Student: The target is the YciI family protein from Parvularcula marina, or possibly one domain of it: MKYMLLIAEDEAANPMPSGGPAFEAYMAPWAAYTQKLQEAGAMSSGAPLELSHTAKSVRVRDGGRTVQDGPYTDSKEQLGGFYIIEAGSMEEALNWAAECPGAKTGVVEVRPIPGWAE

The starting binder is this nanobody, numbered sequentially along its chain: QVQLVESGGGLVQPGGSLRLSCAASGIDAIIFNWGWYRQAPGKQRELVARSRYGEPPEYADSVKGRFTISRDNDKSTVYLQMNSLKPEDTAVYYCNILAFDLDEARFKNSWGQGTQVTVSS

A model of the two together, with the target as the first chain:
Amino acid sequence: MKYMLLIAEDEAANPMPSGGPAFEAYMAPWAAYTQKLQEAGAMSSGAPLELSHTAKSVRVRDGGRTVQDGPYTDSKEQLGGFYIIEAGSMEEALNWAAECPGAKTGVVEVRPIPGWAE
Amino acid sequence: QVQLVESGGGLVQPGGSLRLSCAASGIDAIIFNWGWYRQAPGKQRELVARSRYGEPPEYADSVKGRFTISRDNDKSTVYLQMNSLKPEDTAVYYCNILAFDLDEARFKNSWGQGTQVTVSS
């Protein structure tokens, strides 16, 4: 069964460095985690997201479209990326989430993806 | 895409040494993980040595003490020094990397085409 790992962090507390050795040190745990997922055959998809202030939210009501700037949620921890993983149980998926670098600096929400949506 | 070019393979006598190189080129990327794998005829591909950013090297039990992985970040090149070579080391050796592609903003896994190592008298 597939699970989505939704990774949220306090963007002010854990800023991504712009480049150089600091960026490399920042990214290295994510590289190791991604490789571990791939070697276990658990990696399906994943991507980082831009900072939450770049988001836009769209609603359509009574045939009218509205767009709101910023993230949909008003929270201290904001969505910064995701993985889609293959795991045999929720317990296995939670073990993967606990190993995620984002679990130490933020939160990882684990959501099952239903089999008919695969 | 990142391209990998392996070199340094060849024929060598038992007890001899070879140094494999794998040079990465192509699009703008930061390489985090390097690996050497090998595949003997009729066998599955196996890990030989791994170098992850910020971690000590990892080796297969069959090569510990004989092989050394190293890298030159300025040249985007990883090496495998193979000493005390045995006939059972005969295989095609493949380079593998995990890199962060700066244009696509994602991790990508890439494989070389392989270099033959043959250990026989």

Tutor: All the structures and binding effects we discuss are predicted by computer, not measured in a laboratory.

Student: The first round swaps the binder's Ile30 to Tyr, Tyr53 to Lys and Phe107 to Leu. What happens?

Tutor: Predicted binding is much weaker, so the starting design remains our template, the best so far. There, Ile30 touches the target's Phe23 and Glu24, Tyr53 lies against its Glu24, Ala25 and Ala28, and Phe107 covers its Met27, Trp30, Ala31 and Thr34. The variant has no reliable pose, but losing aromatic rings from this largely nonpolar helical surface is a plausible cause.

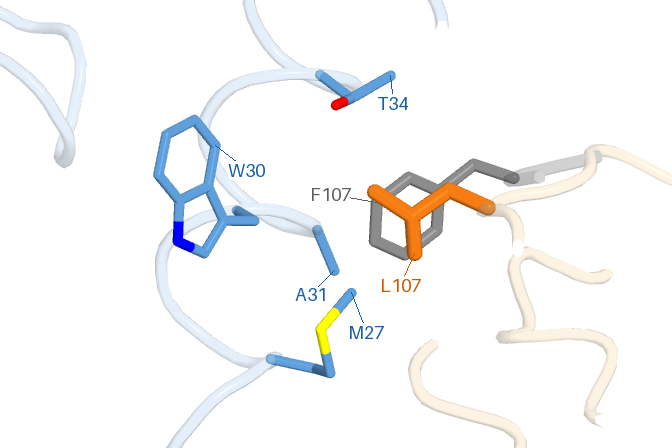
Phe107 to Leu beside the target's Met27, Trp30, Ala31 and Thr34, with the old side chain gray, the new one orange and target residues blue. Here and below, any dashes link polar atoms that lie close in one sampled model; the discussion ignores those that don't recur across predictions.

Student: What about Leu98 to Gly with Asn109 to Phe, both in CDR3?

Tutor: The pair is expected to hurt badly, and its placement is uncertain. Leu98 rests on the target's Ala31, Thr34 and Gln35, while Asn109 only grazes its Gln38. Glycine has no side chain, so it may leave a hollow and loosen the loop.

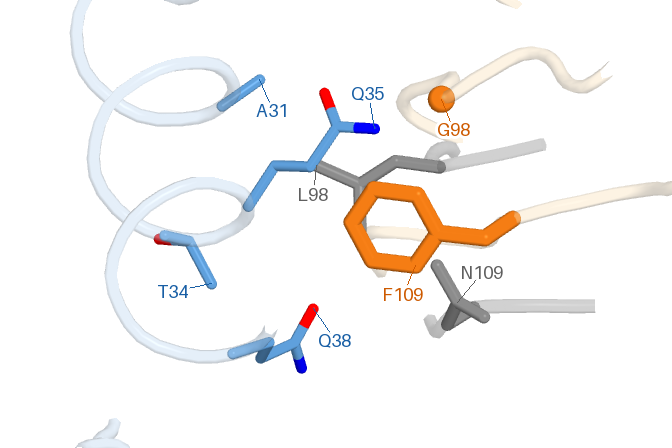
Leu98 to Gly and Asn109 to Phe, with the target's Ala31, Thr34, Gln35 and Gln38.

Student: And Arg52 to Leu with Leu98 to Ile?

Tutor: Predicted binding falls sharply, with no dependable pose. Arg52, in CDR2, makes a hydrogen bond to the target's Gln35 and a salt bridge with its Glu39, and leucine can do neither. Isoleucine branches closer to the backbone than leucine and may fit differently. Either swap could be responsible.

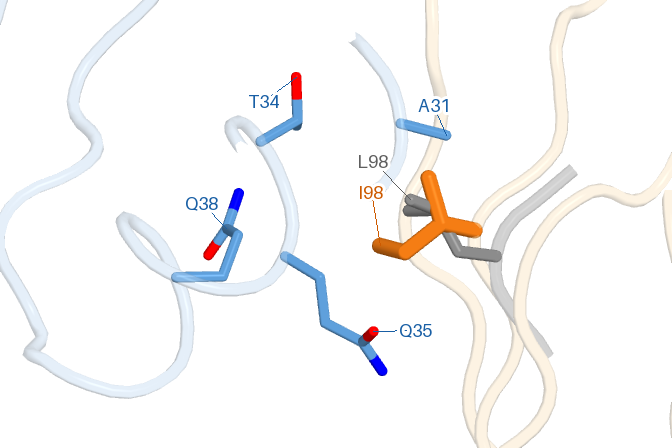
Leu98 to Ile near the target's Ala31, Thr34, Gln35 and Gln38.

Student: Next come Ala29 to Leu, Trp34 to Met and Ala105 to Gly.

Tutor: These are expected to hurt, and the pose is unclear. The binder's Ala29 and Trp34 have no stable contact with the target, and Ala105 just brushes the target's Pro48, so contacts explain little. Trp34 may instead support the nanobody's own fold.

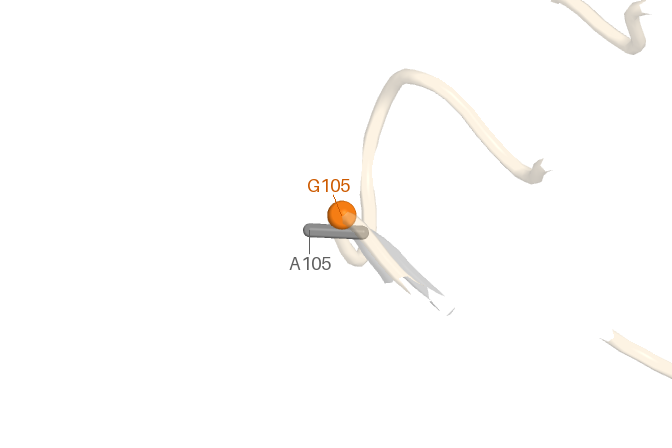
Ala105 to Gly, with no target residue near enough to draw.

Student: How do Asp28 to Asn, Ala29 to Leu and Phe32 to Tyr fare in CDR1?

Tutor: Predicted binding is stronger, and this becomes the template. Tyr32 keeps phenylalanine's packing against the target's Glu24, Met27, Ala28 and Ala31, and its hydroxyl adds a hydrogen bond to the Glu24 backbone. Elsewhere, Leu102 reaches the target's Phe23, while Arg52 loses its bond to Gln35. The binder's positions 28 and 29 still make no lasting contact, so Tyr32 is the likeliest contributor, though it isn't isolated.

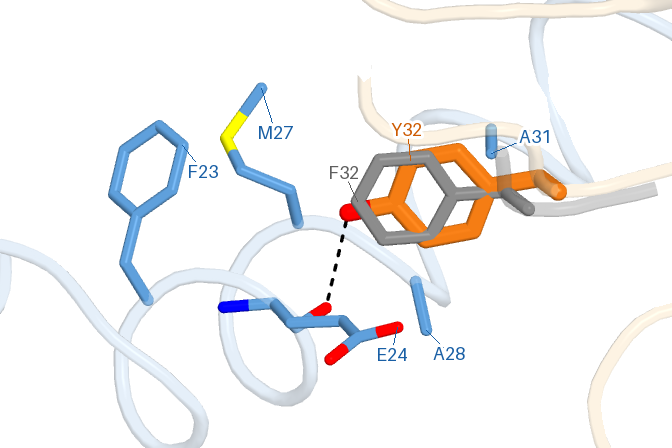
Phe32 to Tyr among the target's Phe23, Glu24, Met27, Ala28 and Ala31.

Student: Suppose we swap Tyr32 to Phe, along with Ala105 to Gly.

Tutor: Predicted binding is weaker. The ring keeps its neighbors but loses the hydrogen bond to the target's Glu24 backbone, and Leu102 leaves Phe23. New bonds from the binder's Tyr37 to Glu39 and Arg52 to Gln35 apparently don't compensate. That fits a useful hydroxyl, although Gly105, still skimming Pro48, could also make CDR3 too flexible.

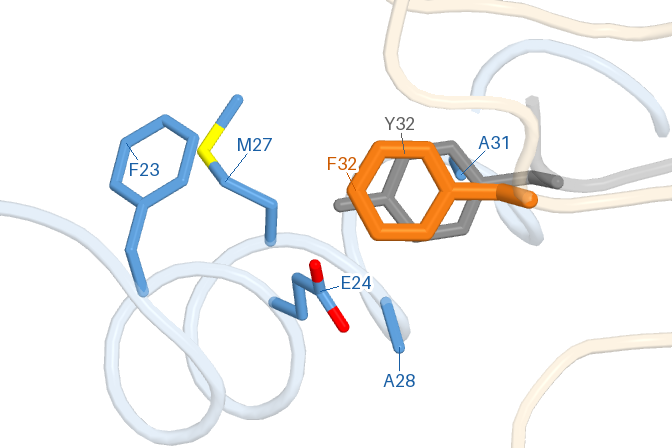
Tyr32 to Phe among the target's Phe23, Glu24, Met27, Ala28 and Ala31.

Student: What do Ile30 to Val, Asn33 to Lys and Phe107 to Ala do?

Tutor: They are expected to hurt greatly, and no clear pose emerges. Alanine cannot cover the target's Met27 and Trp30 as Phe107 does, and valine offers less surface to its Phe23. Lysine also replaces the short amide through which Asn33 hydrogen bonds to the target's Gln35.

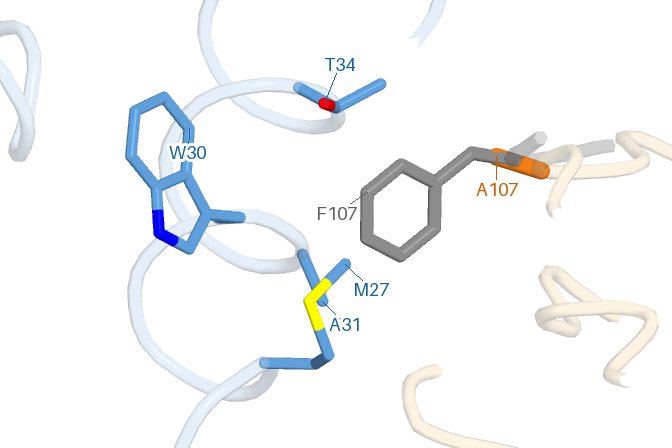
Phe107 to Ala, laid onto the template's pose, with the target's Met27, Trp30, Ala31 and Thr34.

Student: Now take Tyr32 to Arg, Phe100 to Tyr and Asn109 to Asp.

Tutor: Predicted binding is far weaker, and the arrangement is uncertain. In this template, Phe100 sits against the target's Phe23, Met27 and Pro48, and Asn109 hydrogen bonds to its Gln38. Charge at 32 and a hydroxyl at 100 may suit their nonpolar surroundings poorly, while aspartate could be repelled by the target's nearby Glu39.

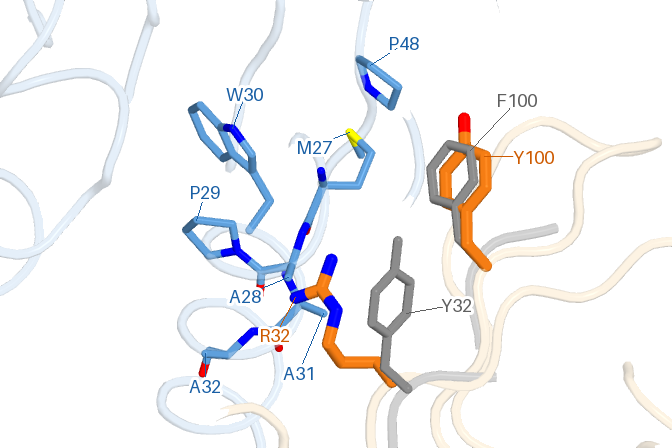
Tyr32 to Arg and Phe100 to Tyr, laid onto the template's pose, with target residues including Met27, Ala28, Ala31 and Pro48.

Student: What comes of Ala105 to Ser and Asn109 to Tyr?

Tutor: Predicted binding is much stronger, giving a new template. Tyr109 gives up asparagine's hydrogen bond to the target's Gln38 but still packs against that residue. Ser105, like alanine, hardly meets Pro48, and Phe100 loses its contact there. A broad ring on Gln38 may be worth more than an exposed hydrogen bond, though the contacts don't fully explain the gain.

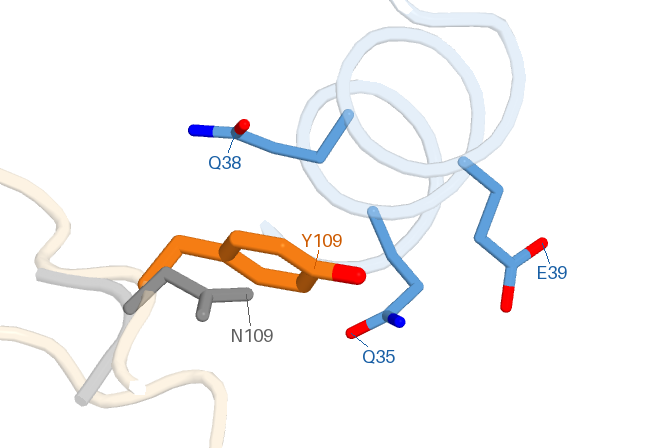
Asn109 to Tyr beside the target's Gln35, Gln38 and Glu39.

Student: Then what about Tyr32 to Met with Tyr109 to Asn?

Tutor: That is expected to hurt a great deal. Met32 still touches the target's Met27, Ala28 and Ala31 but loses Glu24, both the packing and the backbone bond. Asn109 regains its hydrogen bond to Gln38, which evidently cannot make up for removing the two tyrosines.

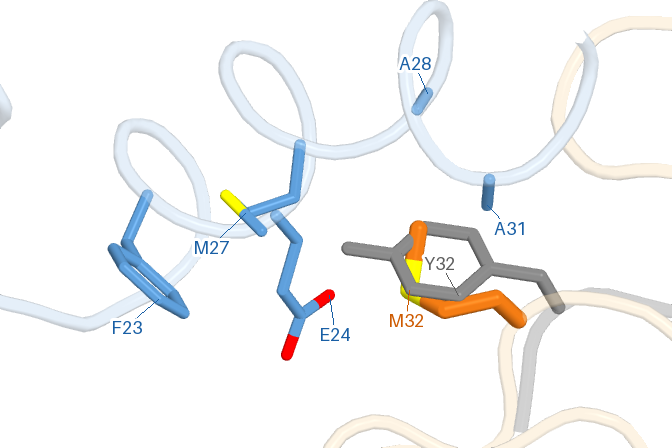
Tyr32 to Met among the target's Phe23, Glu24, Met27, Ala28 and Ala31.

Student: And Asn96 to Leu with Leu98 to Val, early in CDR3?

Tutor: Predicted binding drops steeply, despite several added contacts. Asn96 only grazed the target's Gln35, whereas Leu96 packs against Gln38. Val98 adds Thr34 to leucine's Ala31 and Gln35, and Tyr37 and Arg52 gain hydrogen bonds. However, Leu102 leaves the target's Phe23 and Phe107 leaves its Thr34, so the loop may be seated less well.

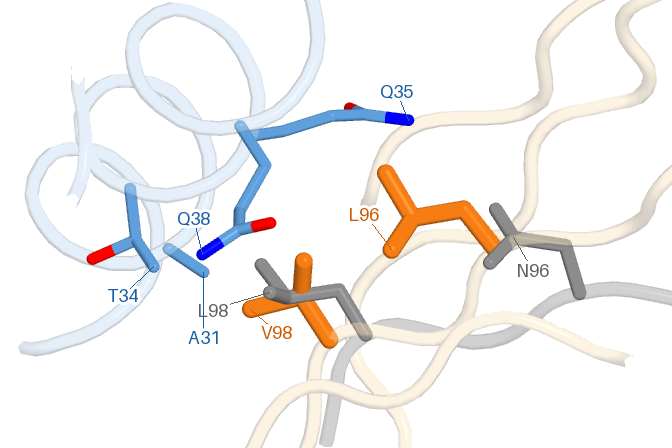
Leu98 to Val and Asn96 to Leu, with the target's Ala31, Thr34, Gln35 and Gln38.

Student: How about Arg50 to Lys, Arg52 to Ser and Ser105 to Tyr?

Tutor: Together they are expected to help, and they go into the template. Lys50 preserves the salt bridge to the target's Glu39, while Ser52 gives up its own, so one positive partner seems sufficient. Tyr105 now packs against the target's Pro48, and Phe100 returns there too. Aromatic rings sit well on proline, which may explain the gain. It also suggests that losing Arg52's charge was not the whole problem earlier.

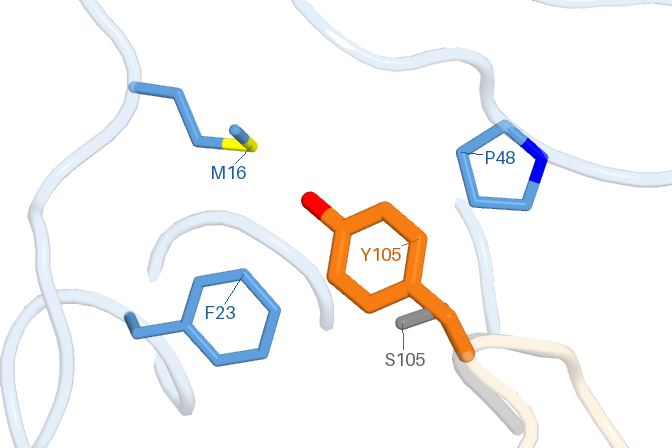
Ser105 to Tyr near the target's Met16, Phe23 and Pro48.

Student: What happens with Phe100 to Ile and Phe107 to Gly?

Tutor: Predicted binding is much weaker, with no trustworthy pose. Both rings touch the target's Met27, with Phe100 extending to Phe23 and Pro48, and Phe107 to Trp30, Ala31 and Thr34. Removing them probably strips out the hydrophobic center of the interface.

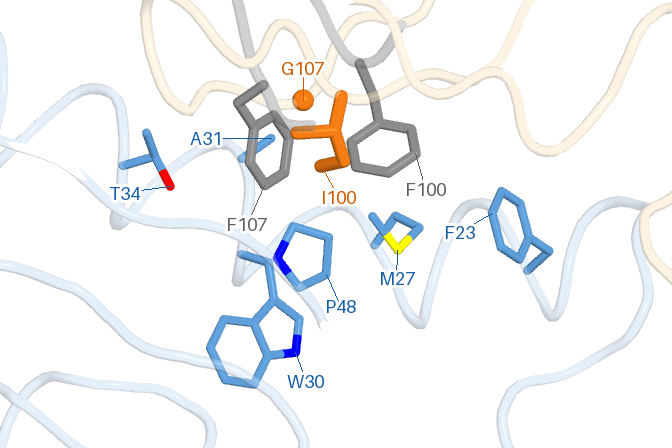
Phe100 to Ile and Phe107 to Gly, with the target's Phe23, Met27, Trp30, Ala31, Thr34 and Pro48.

Student: Consider Leu98 to Phe, Tyr105 to Phe and Tyr109 to Trp.

Tutor: The set is expected to hurt substantially. Phe98 adds the target's Thr34, Phe105 adds its Met16 and Phe23, and Trp109 packs on Gln35 and hydrogen bonds to Gln38. Meanwhile, Tyr32 loses its packing on Glu24, and Phe100 slips off Pro48. The extra bulk at 98 and 109 may disturb the fit, but the contacts don't settle it.

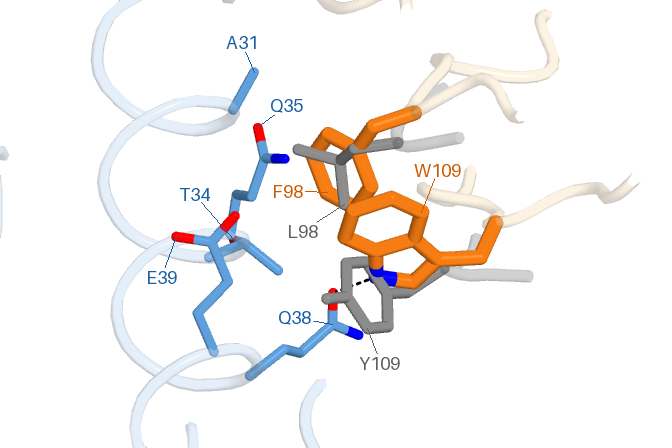
Leu98 to Phe and Tyr109 to Trp, with the target's Ala31, Thr34, Gln35, Gln38 and Glu39.

Student: And Arg106 to Leu with Tyr109 to Arg?

Tutor: Predicted binding weakens greatly, and the variant can't be placed with confidence. Arg106 only skims the target's Gly46, Ala47 and Pro48. The more obvious loss is Tyr109's ring against Gln38, which a flexible, charged arginine may not replace, even with the target's Glu39 nearby.

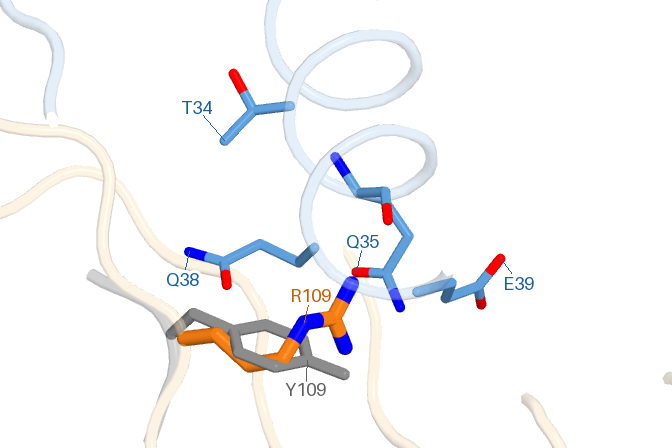
Tyr109 to Arg, laid onto the template's pose, with the target's Thr34, Gln35, Gln38 and Glu39.

Student: What about Tyr32 to Arg with Leu98 to Ser?

Tutor: These are expected to hurt severely, again leaving the pose in doubt. Tyr32 and Leu98 both rest on the target's Ala31. Its methyl group offers nothing to a charge or a hydroxyl, so the polar replacements probably forfeit nonpolar packing.

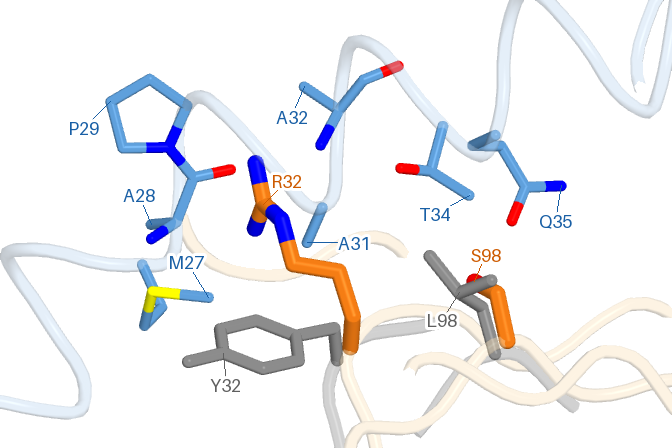
Tyr32 to Arg and Leu98 to Ser, laid onto the template's pose, with target residues including Met27, Ala28, Ala31 and Gln35.

Student: How do Ile30 to Val, Tyr32 to Phe and Leu98 to Ile compare?

Tutor: Predicted binding is weaker. Val30 keeps the target's Glu24 but no longer reaches Phe23, Phe32 lacks the backbone hydrogen bond, and Asn33 loses its packing on Gln35. Ile98 picks up Thr34 and Tyr53 bonds to the target's Ala25 backbone, but that seems insufficient.

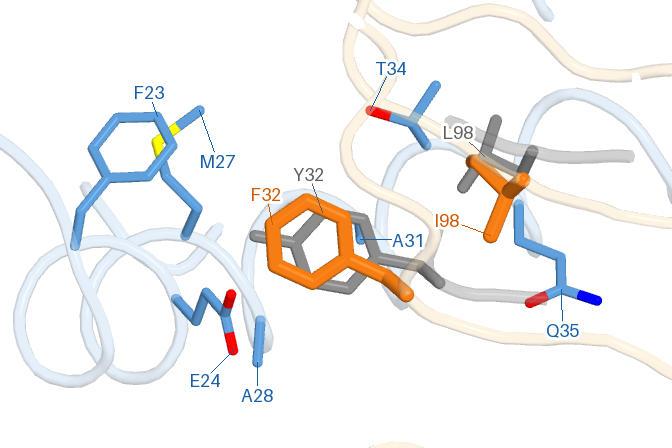
Tyr32 to Phe and Leu98 to Ile, with target residues including Glu24, Met27, Ala31, Thr34 and Gln35.

Student: Now Tyr32 to Lys, Phe100 to Leu and Tyr109 to Phe?

Tutor: A large loss of binding is predicted. Lys32 makes no stable contact, and Leu100 keeps only the target's Phe23, although Phe109 touches both Gln38 and Glu39. CDR1 appears to shift: Ile31 moves onto the target's Glu24 and Met27, Ile30 leaves Phe23, and Asn33 now bonds to Gln35 through its backbone. Tyr32 may therefore help position that loop.

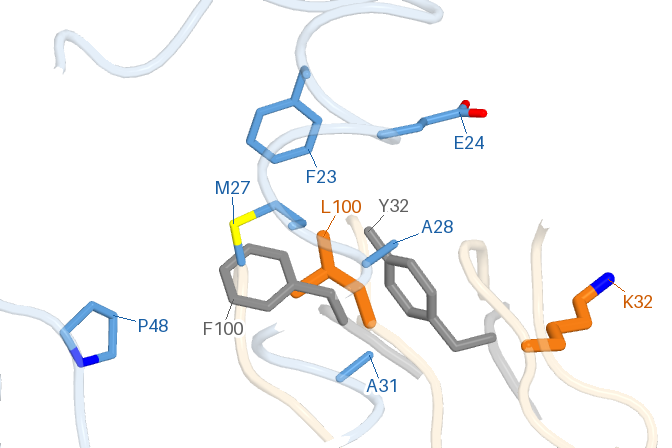
Tyr32 to Lys and Phe100 to Leu, with target residues including Phe23, Glu24, Met27 and Pro48.

Student: And Tyr32 to Phe with Tyr109 to Asn?

Tutor: Predicted binding is far weaker. Phe32 keeps its packing but loses the bond to the target's Glu24 backbone, while Asn109 hydrogen bonds to Gln38. Earlier swaps of Tyr32 to Phe came with milder losses, which points toward Tyr109 mattering, although the accompanying swaps differed.

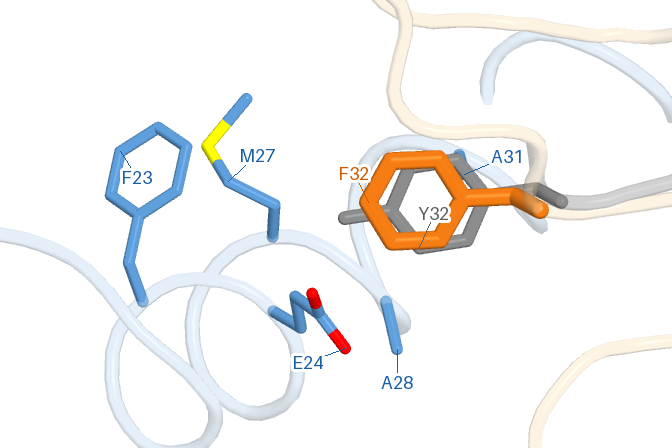
Tyr32 to Phe among the target's Phe23, Glu24, Met27, Ala28 and Ala31.

Student: Which design comes out best overall?

Tutor: The template carrying Asn28, Leu29, Tyr32, Lys50, Ser52, Tyr105 and Tyr109. Its predicted binding is much stronger than the starting design's, and its interface is modelled with confidence: QVQLVESGGGLVQPGGSLRLSCAASGINLIIYNWGWYRQAPGKQRELVAKSSYGEPPEYADSVKGRFTISRDNDKSTVYLQMNSLKPEDTAVYYCNILAFDLDEYRFKYSWGQGTQVTVSS

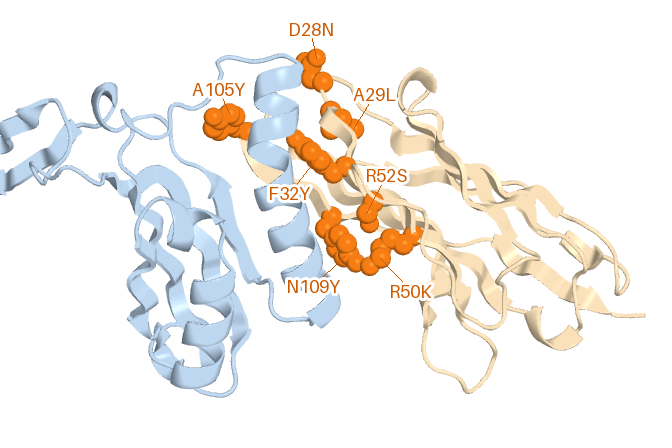
The final complex, with the target pale blue, the binder pale orange and side chains that differ from the start as orange spheres.

Student: So what does this target want from a binder?

Tutor: The predictions favor nonpolar, mostly aromatic coverage of the target's helical face. The binder's Phe100 and Phe107 cover the patch around Met27, Leu98 fits against Ala31 and Gln35, and Ile30 and Leu102 meet Phe23. Tyrosine is favored at 32, where it packs and bonds to the Glu24 backbone, with Tyr53 alongside. At the edges, the best design places Tyr105 on Pro48 and Tyr109 on Gln38, keeps Asn33's amide for Gln35, and offers Glu39 a positive charge from Lys50.

Since swaps always came in groups, each preference is an inference. Still, the predictions argue against charge at 32, smaller side chains at 100 or 107, replacing Leu98, and trading Tyr109's ring for an asparagine hydrogen bond. They also discourage adding contacts at the cost of the existing packing.